User: Which surface does this 63-residue minibinder cover on its target, a blue (type 1) copper domain-containing protein from Halobacteria?

Target: MTDQPRTSRRTALKLTGSALTATALAGCTGSLPGSGESKQKSSSKNKQKGKEIRLGAKQSGWQGGAPKSIKGKKNPTLTLQPGQKYTLTWESLDGKEHELYIVNKKDNPIVKSEDAEEKGKTVSTTFTASKKMVQYYCEYHPQSMRGNIKLQQK

Starting binder: QLQEEIYELFKLVKRLAKGYSSPEYEEAKYNHRLYMRDGELEKALAQLKIMKRYAAAYARRQQ

Predicted structure:
């Protein structure tokens, strides 16, 4: 019960407003520099962007797409830096249901992507790498679509 | 075969459970995932049936 109500009664609730919401958008108010450069400026307007990882999703296994070190590899080991932000994008290559999990050593999910079932659809998930991450795999196909994560300081 | 049938049932159960979560449902889903990872399909199916039970109870309450 307490005196808390009086402090909380400062009722500053209305002032949380546009500043908080606008901060997300204000980062986008700067028009894109290099508009003539074409759209290969991937997600620089995205405040949540991180280093790029790309995978293809097939029931038979994840297919490496980026960075170049994993391109073309099945269920590639992802080498990540703890503390580094990454944007992992996977594209459905077979139209089966997929959802990427990143898990700790007890197989508990630390990161979950959205799921998708449409061939050609892409799904992106941004996360900060942590020393607890040991594997990634598809919730629907956790045996065949599973790869390791190696944590490495740079 | 059985693995493919489990994939399809799992997909249907997750749709039934859209927007729902509970400790019991999440525990079964966790166990299902581990059993699927390890190829223990009968145990995975048993967990999936538990998930389905909770999802169905939730769906009835949305009536």
């Amino acid at each position: 019960m307490t005196d808390q109500p009086r402090t909380s009664r400062r009722t500053a609730l209305k002032l949380t407003g546009s500043a908080l919401t606008a901060t997300a958008l204000a980062g986008c108010t700067g028009s894109l520099p290099g508009s003539g450069e074409s759209k290969q400026k991937s997600s620089s307007k995205n405040k949540q962007k991180g280093k790029e990882i790309r995978l293809g999703a097939k029931q038979s296994g994840w297919q490496g797409g980026a960075p170049k070190s994993i391109k073309g590899k099945k269920n590639p080991t992802l080498t990540l830096q703890p503390g580094q932000k990454y944007t992992l994008t996977w594209e459905s290559l077979d139209g089966k249901e997929h959802e990427l999990y990143i898990v700790n050593k007890k197989d508990n999910p630390i990161v979950k992507s959205e799921d998708a079932e449409e061939k050609g659809k892409t799904v992106s998930t941004t996360f900060t790498a942590s020393k607890k991450m040991v594997q990634y795999y598809c919730e629907y196909h956790p045996q065949s679509m599973r790869g390791n994560i190696k944590l490495q300081q740079k | 075969q059985l693995q493919e049938e489990i994939y399809e049932l799992f997909k249907l159960v997750k749709r039934l459970a859209k927007g729902y979560s509970s400790p019991e449902y999440e525990e079964a889903k966790y166990n299902h995932r581990l059993y699927m990872r390890d190829g223990e399909l009968e145990k995975a199916l048993a967990q999936l049936k538990i998930m389905k039970r909770y999802a169905a109870a939730y769906a009835r309450r949305q009536q």

Model: It covers mostly loops, with a few strand residues. Helix 1 lies against target E97, E99, E139 and Y140, while helix 2 reaches target Y101, D107, P142 and R146. All structures and binding effects here are computed, and none is measured. Each variant is compared with the parent sequence, meaning the best binder so far.

User: In helix 2, K29 forms a salt bridge with target E139 near the like-charged target K112, and R37 rests against target R146. How does K29→Y with R37→E affect affinity?

Model: Predicted affinity drops sharply. The variant has no reliable placement on the target, so contacts cannot show which replacement is responsible.

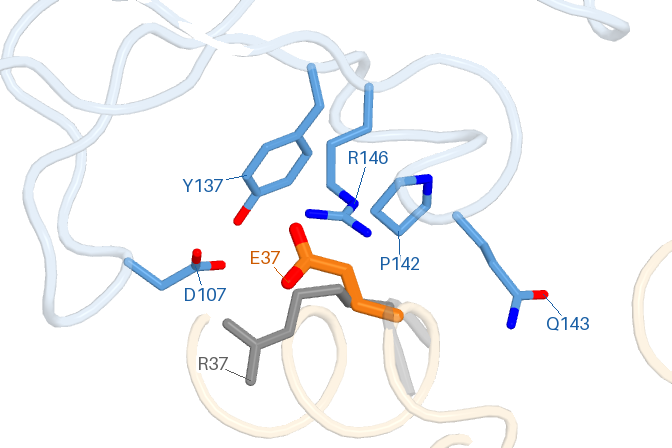
R37→E is overlaid on the earlier pose near target R146, with the old side chain gray, the new one orange and target residues blue. Dashes in these pictures mark polar contacts in a single prediction; the text follows the consensus of the predictions, so the two can differ.

User: In helix 1, F10 and K14 both touch target E139 and Y140, and K14 pairs with target E99 and E139. Would F10→R with K14→V be an upgrade?

Model: No, a large predicted downgrade, with no dependable pose. Losing both aromatic packing and a charge partner for the glutamates probably costs too much.

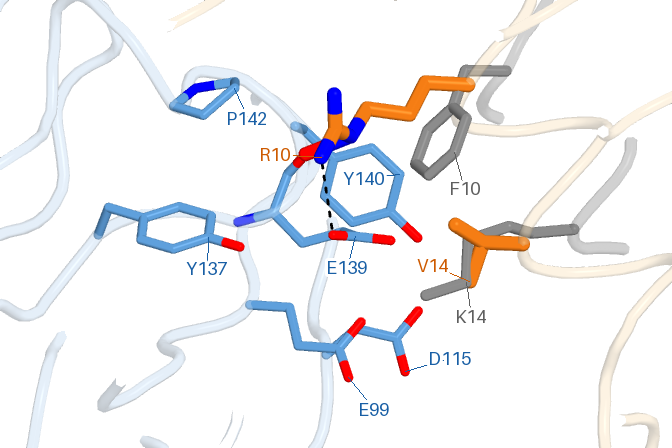
F10→R and K14→V are shown with target E99, E139 and Y140.

User: Is K14→N with R37→F worse than the parent sequence? It changes that same lysine and the arginine beside target R146.

Model: Yes, it is predicted to bind worse, and its position is uncertain. Asparagine, short and neutral, cannot reproduce lysine's salt bridges, which may explain part of the loss.

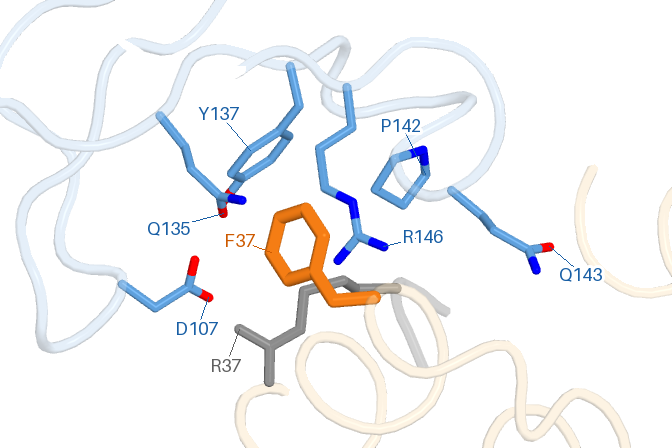
R37→F is shown with target Y137, P142 and R146.

User: Helix 1's Y7 lies against target Q59, Y140 and H141, and F10 also meets target Y140. Does Y7→R with F10→V help or hurt?

Model: It hurts predicted binding badly. No clear pose emerges, but the two rings plausibly provide a broad packing surface that arginine and valine cannot match.

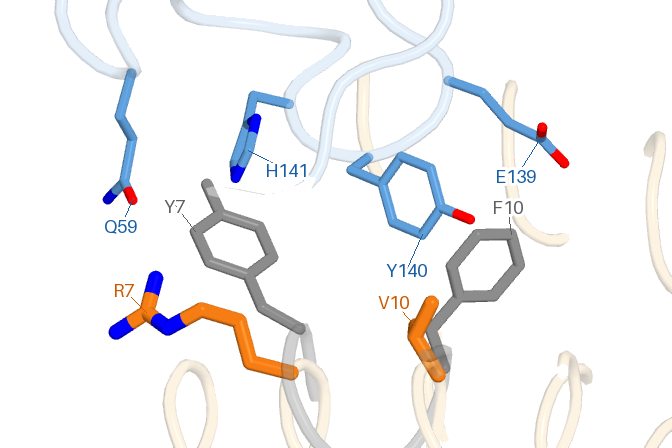
Y7→R and F10→V are overlaid on the earlier pose beside target Y140 and H141.

User: Does Y7→F with R37→L outperform the parent sequence? The old side chains touch target Y140 and R146, respectively.

Model: No, it is predicted to underperform by a wide margin, without a trustworthy pose. Phenylalanine removes only a hydroxyl, but leucine also removes a charge, so the hydroxyl's importance remains unclear.

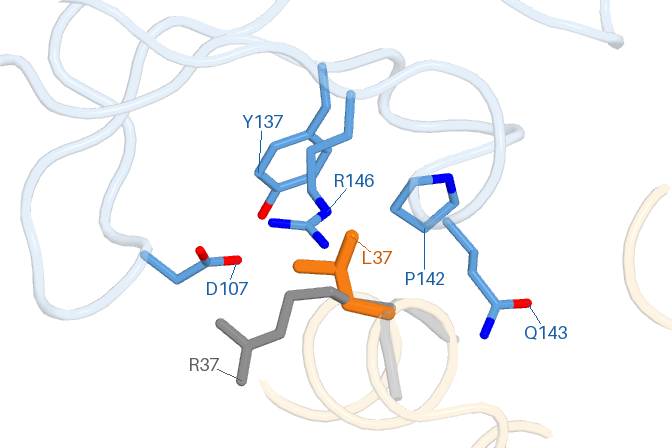
R37→L is overlaid on the earlier pose near target P142 and R146.

User: On helix 2, L34 contacts target D107 and M36 contacts target P142. Evaluate L34→F with M36→I.

Model: There is no discernible effect on predicted affinity, so the parent sequence stays. The binder shifts: F34 only grazes target D107, I36 still meets target P142, and binder Y7 gains a hydrogen bond to the target E97 backbone. These positions may tolerate other hydrophobic residues, or small gains and losses may cancel.

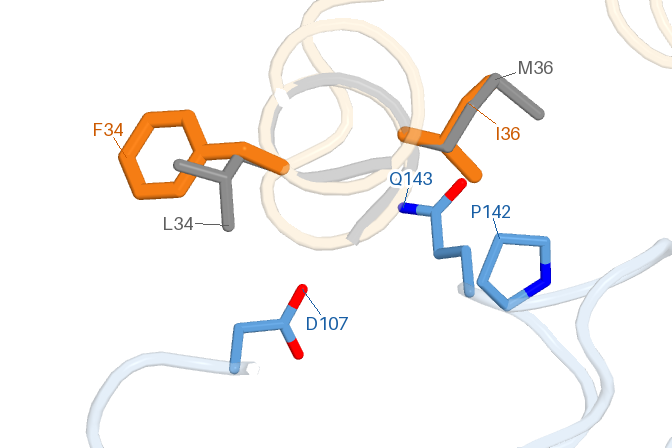
L34→F and M36→I appear near target D107 and P142, with the old binder overlaid on the new pose.

User: Helix 2's Y30 hydrogen-bonds to the target K106 backbone and touches target D107 and N108. Suppose Y30→I comes with K14→S, replacing the lysine that pairs with the target glutamates. Is that an upgrade?

Model: No, a steep downgrade is predicted. The new contacts are unresolved, though isoleucine's side chain cannot hydrogen-bond and serine cannot form salt bridges, so both helices may lose their grip.

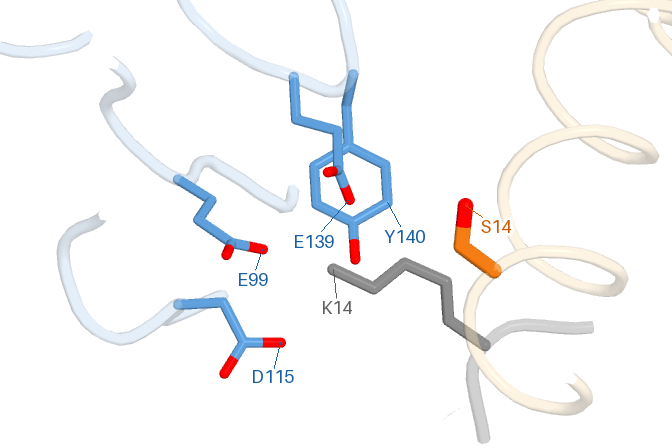
K14→S is shown with target E99 and E139.

User: Is Y7→L with Y30→I worse at binding? These tyrosines sit against the target's Y140 and D107 loops, respectively.

Model: Yes, computed binding is worse, with no settled pose. Aliphatic side chains keep the hydrophobicity but lack the flat rings and hydroxyls, which may matter at either site.

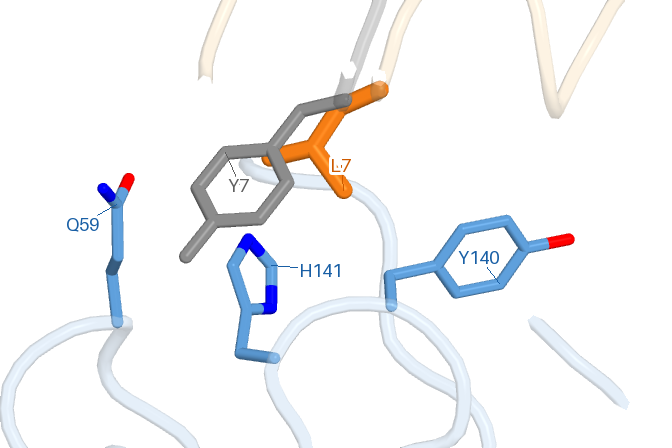
Y7→L is shown with target Q59, Y140 and H141.

User: Say whether K29→R with R37→I helps or hurts, given that K29 pairs with target E139 and R37 touches target R146.

Model: It hurts predicted binding. R29 keeps the salt bridge and adds a hydrogen bond to target Y101, while I37 nestles against target Y137, P142 and R146. However, the binder shifts, losing K14's packing against target E139 and Y30's bond to the target K106 backbone. Those losses may outweigh the local gains.

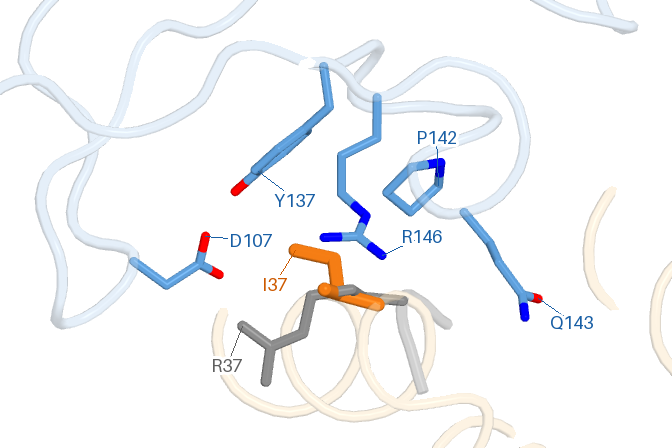
R37→I is shown with target Y137, P142 and R146.

User: Helix 1's E4 hydrogen-bonds to target Q59, which binder Y7 also touches. Is it fair to say E4→W with Y7→F outperforms the parent sequence?

Model: No, it falls far short in the predictions and cannot be placed reliably. Tryptophan's bulk or the missing tyrosine hydroxyl could be responsible.

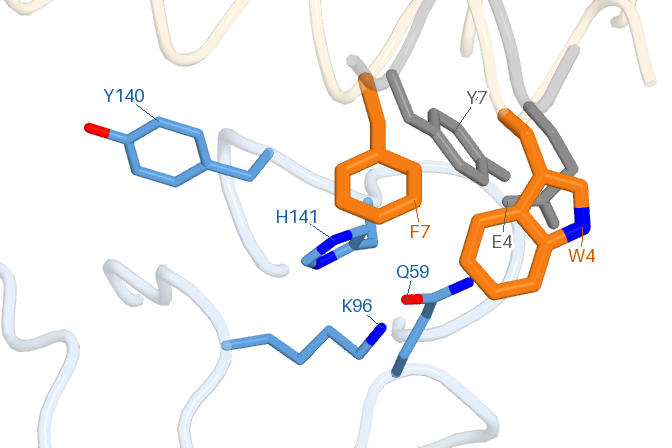
E4→W and Y7→F are shown with target Q59, K96 and Y140.

User: What does Y7→H with M36→T do to affinity? Y7 lies against target Y140 and H141, and M36 against target P142.

Model: Modelled affinity decreases greatly. No convincing pose appears, but two smaller, more polar side chains might cover this target loop poorly.

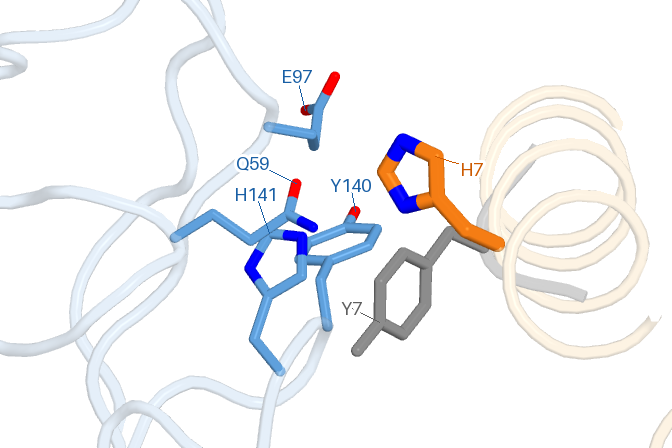
Y7→H is overlaid on the earlier pose near target E97, Y140 and H141.

User: Helix 2's R33 touches target Y101 and Y137, hydrogen-bonding to the latter and to the target D107 backbone. F10 leans on target E139 and Y140. Would F10→N with R33→W be an upgrade?

Model: No, it is a major predicted downgrade, with the binding geometry undetermined. Tryptophan probably cannot reproduce arginine's hydrogen bonding, and asparagine offers less packing surface than phenylalanine.

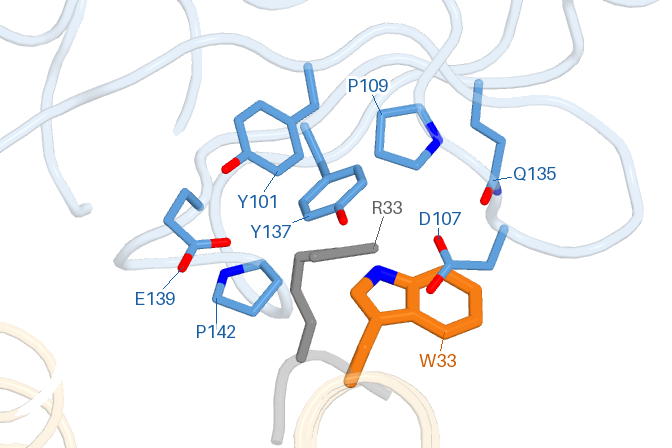
R33→W is shown with target Y101, D107 and Y137.

User: Y30 bonds to the target K106 backbone, and R37 adjoins target R146. Is Y30→L with R37→Q worse than the parent sequence?

Model: Yes, weaker binding is expected, and the pose is unclear. Losing the tyrosine's hydrogen bond may contribute, although its effect cannot be separated from losing the arginine.

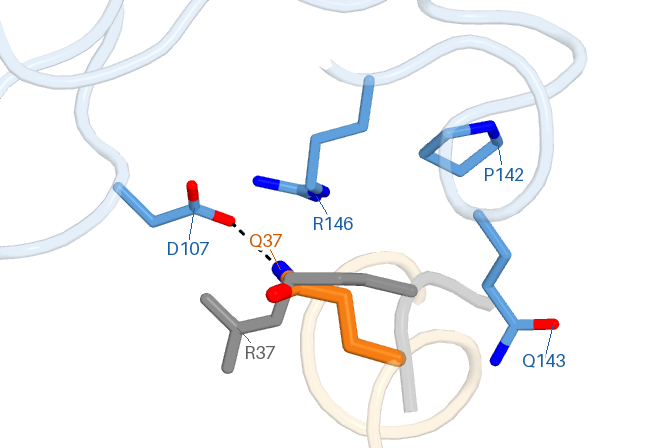
R37→Q is shown with target P142, Q143 and R146.

User: Does K29→Y with A56→S help or hurt? K29 pairs with target E139 near target K112, while A56, in helix 3, has no persistent target contact.

Model: It helps predicted binding greatly, and both replacements enter the parent sequence. Y29 hydrogen-bonds to target Y101 and E139, while S56 makes no lasting contact. The binder shifts, so Y7 touches target E97 and bonds to its backbone. Binder K11 loses its packing against target E97, and R33 loses its packing against target Y101 and its bond to target Y137.

Tyrosine plausibly links two polar partners while relieving repulsion from target K112, but a contribution from S56 is not excluded. K29→Y fares badly alongside R37→E, which suggests that the accompanying replacement matters.

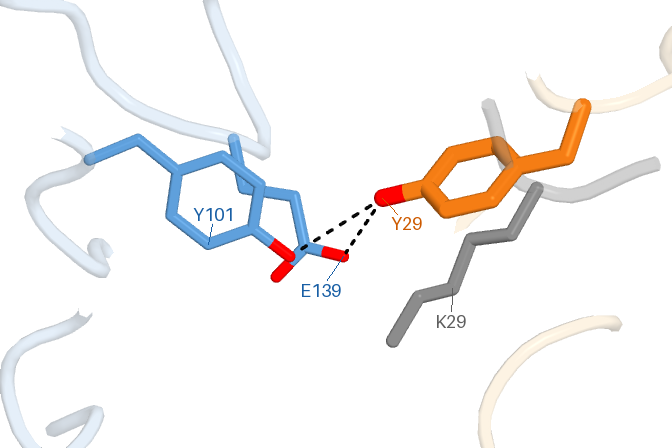
K29→Y is shown with target Y101 and E139.

User: K14 now pairs with target E139, and the binder's loop residue G39 just brushes target Q143. Does K14→E with G39→R outperform this parent sequence?

Model: No, it is predicted to underperform severely and has no reliable pose. The new glutamate probably repels target E139, and replacing a flexible glycine may also strain the loop.

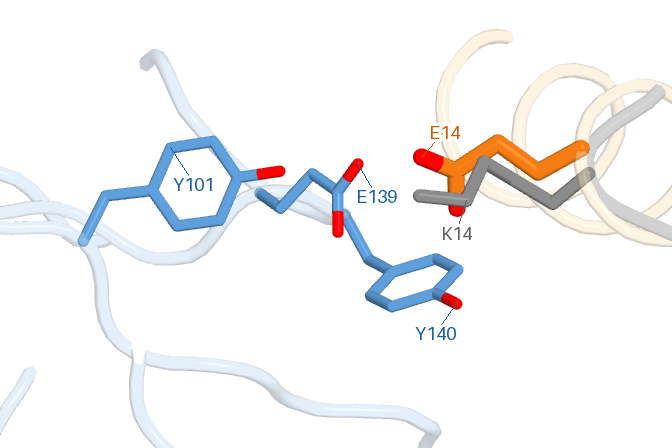
K14→E is overlaid on the earlier pose near target E139 and Y140.

User: Neither N31 nor H32, in helix 2, consistently touches the target. Evaluate N31→R with H32→Y.

Model: Predicted affinity increases, and both replacements are carried forward. Neither new side chain holds a target contact, though binder K11 regains its packing against target E97. The contacts offer little explanation; an indirect effect on helix stability or positioning is possible.

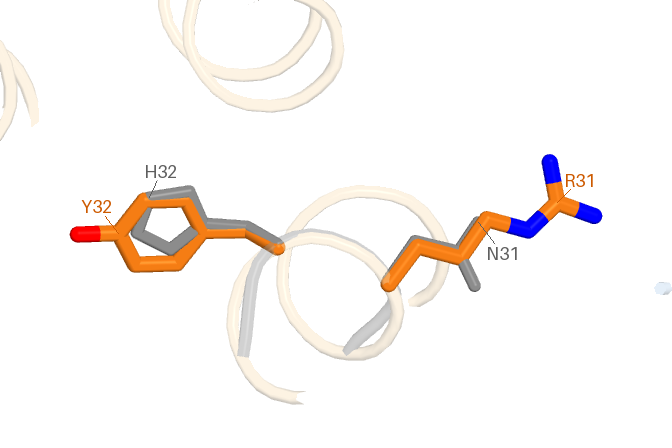
N31→R and H32→Y appear with the old binder overlaid on the new pose and no target residue close enough to draw.

User: Y29 bonds to target Y101 and E139. R33 now forms a salt bridge with target D107 and hydrogen-bonds to its backbone and to target N108. Would Y29→F with R33→K be an upgrade?

Model: No, a predicted downgrade. F29 merely skims target E139, K33 scarcely reaches target D107 and Y137, and Y30 loses its bond to the target K106 backbone. Keeping a ring and a positive charge seems insufficient: the hydroxyl, arginine's branched hydrogen-bonding group, or both probably matter.

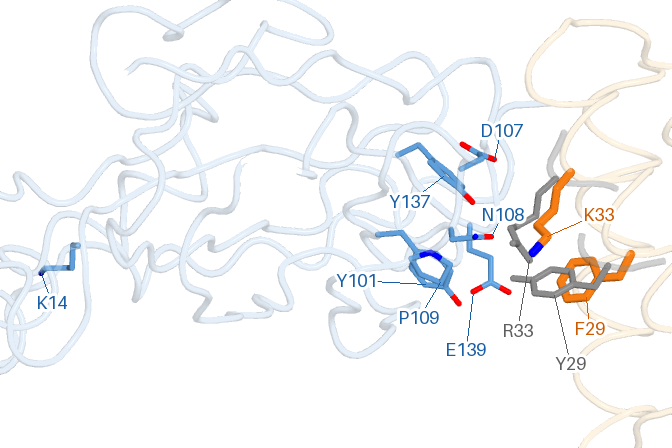
Y29→F and R33→K are shown with target Y101, D107, N108 and E139.

User: Which design comes out best overall?

Model: The one carrying K29→Y, N31→R, H32→Y and A56→S. It is predicted to bind far better than the start, with a confidently modelled interface.

Final binder: QLQEEIYELFKLVKRLAKGYSSPEYEEAYYRYRLYMRDGELEKALAQLKIMKRYASAYARRQQ

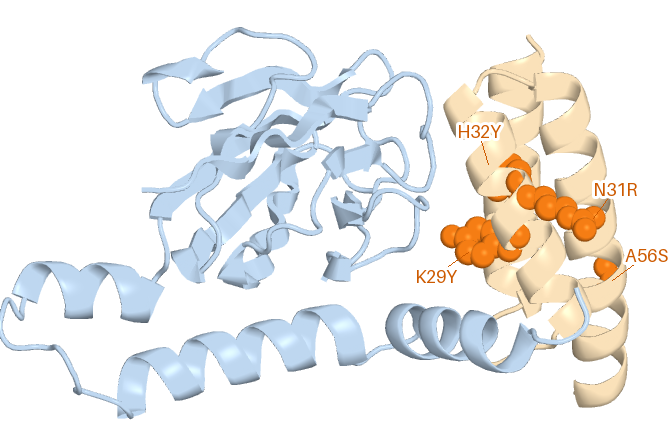
The final complex shows the target in pale blue and the binder in pale orange, with side chains that differ from the start as orange spheres.

User: What does this target want from a binder?

Model: On helix 1, the predictions favor aromatic rings flanked by complementary charges. Y7 and F10 cover target Y140, and Y7 also bonds to the target E97 backbone. Salt bridges join E4 to target K96, K11 to target E117, and K14 to target E99 and E139.

On helix 2, they favor large hydrogen-bonding side chains: Y29 for target Y101 and E139, Y30 for the target K106 backbone, and R33 for target D107 and N108. Binder positions 34 and 36 accept at least one other hydrophobic pair, and R31 with Y32 appears to help indirectly.

Because the replacements come in pairs, preferences at single positions are inferences. Still, the predictions argue against removing the interface rings or their hydroxyls, neutralizing or reversing the charge of binder K14, and replacing binder R33 or R37.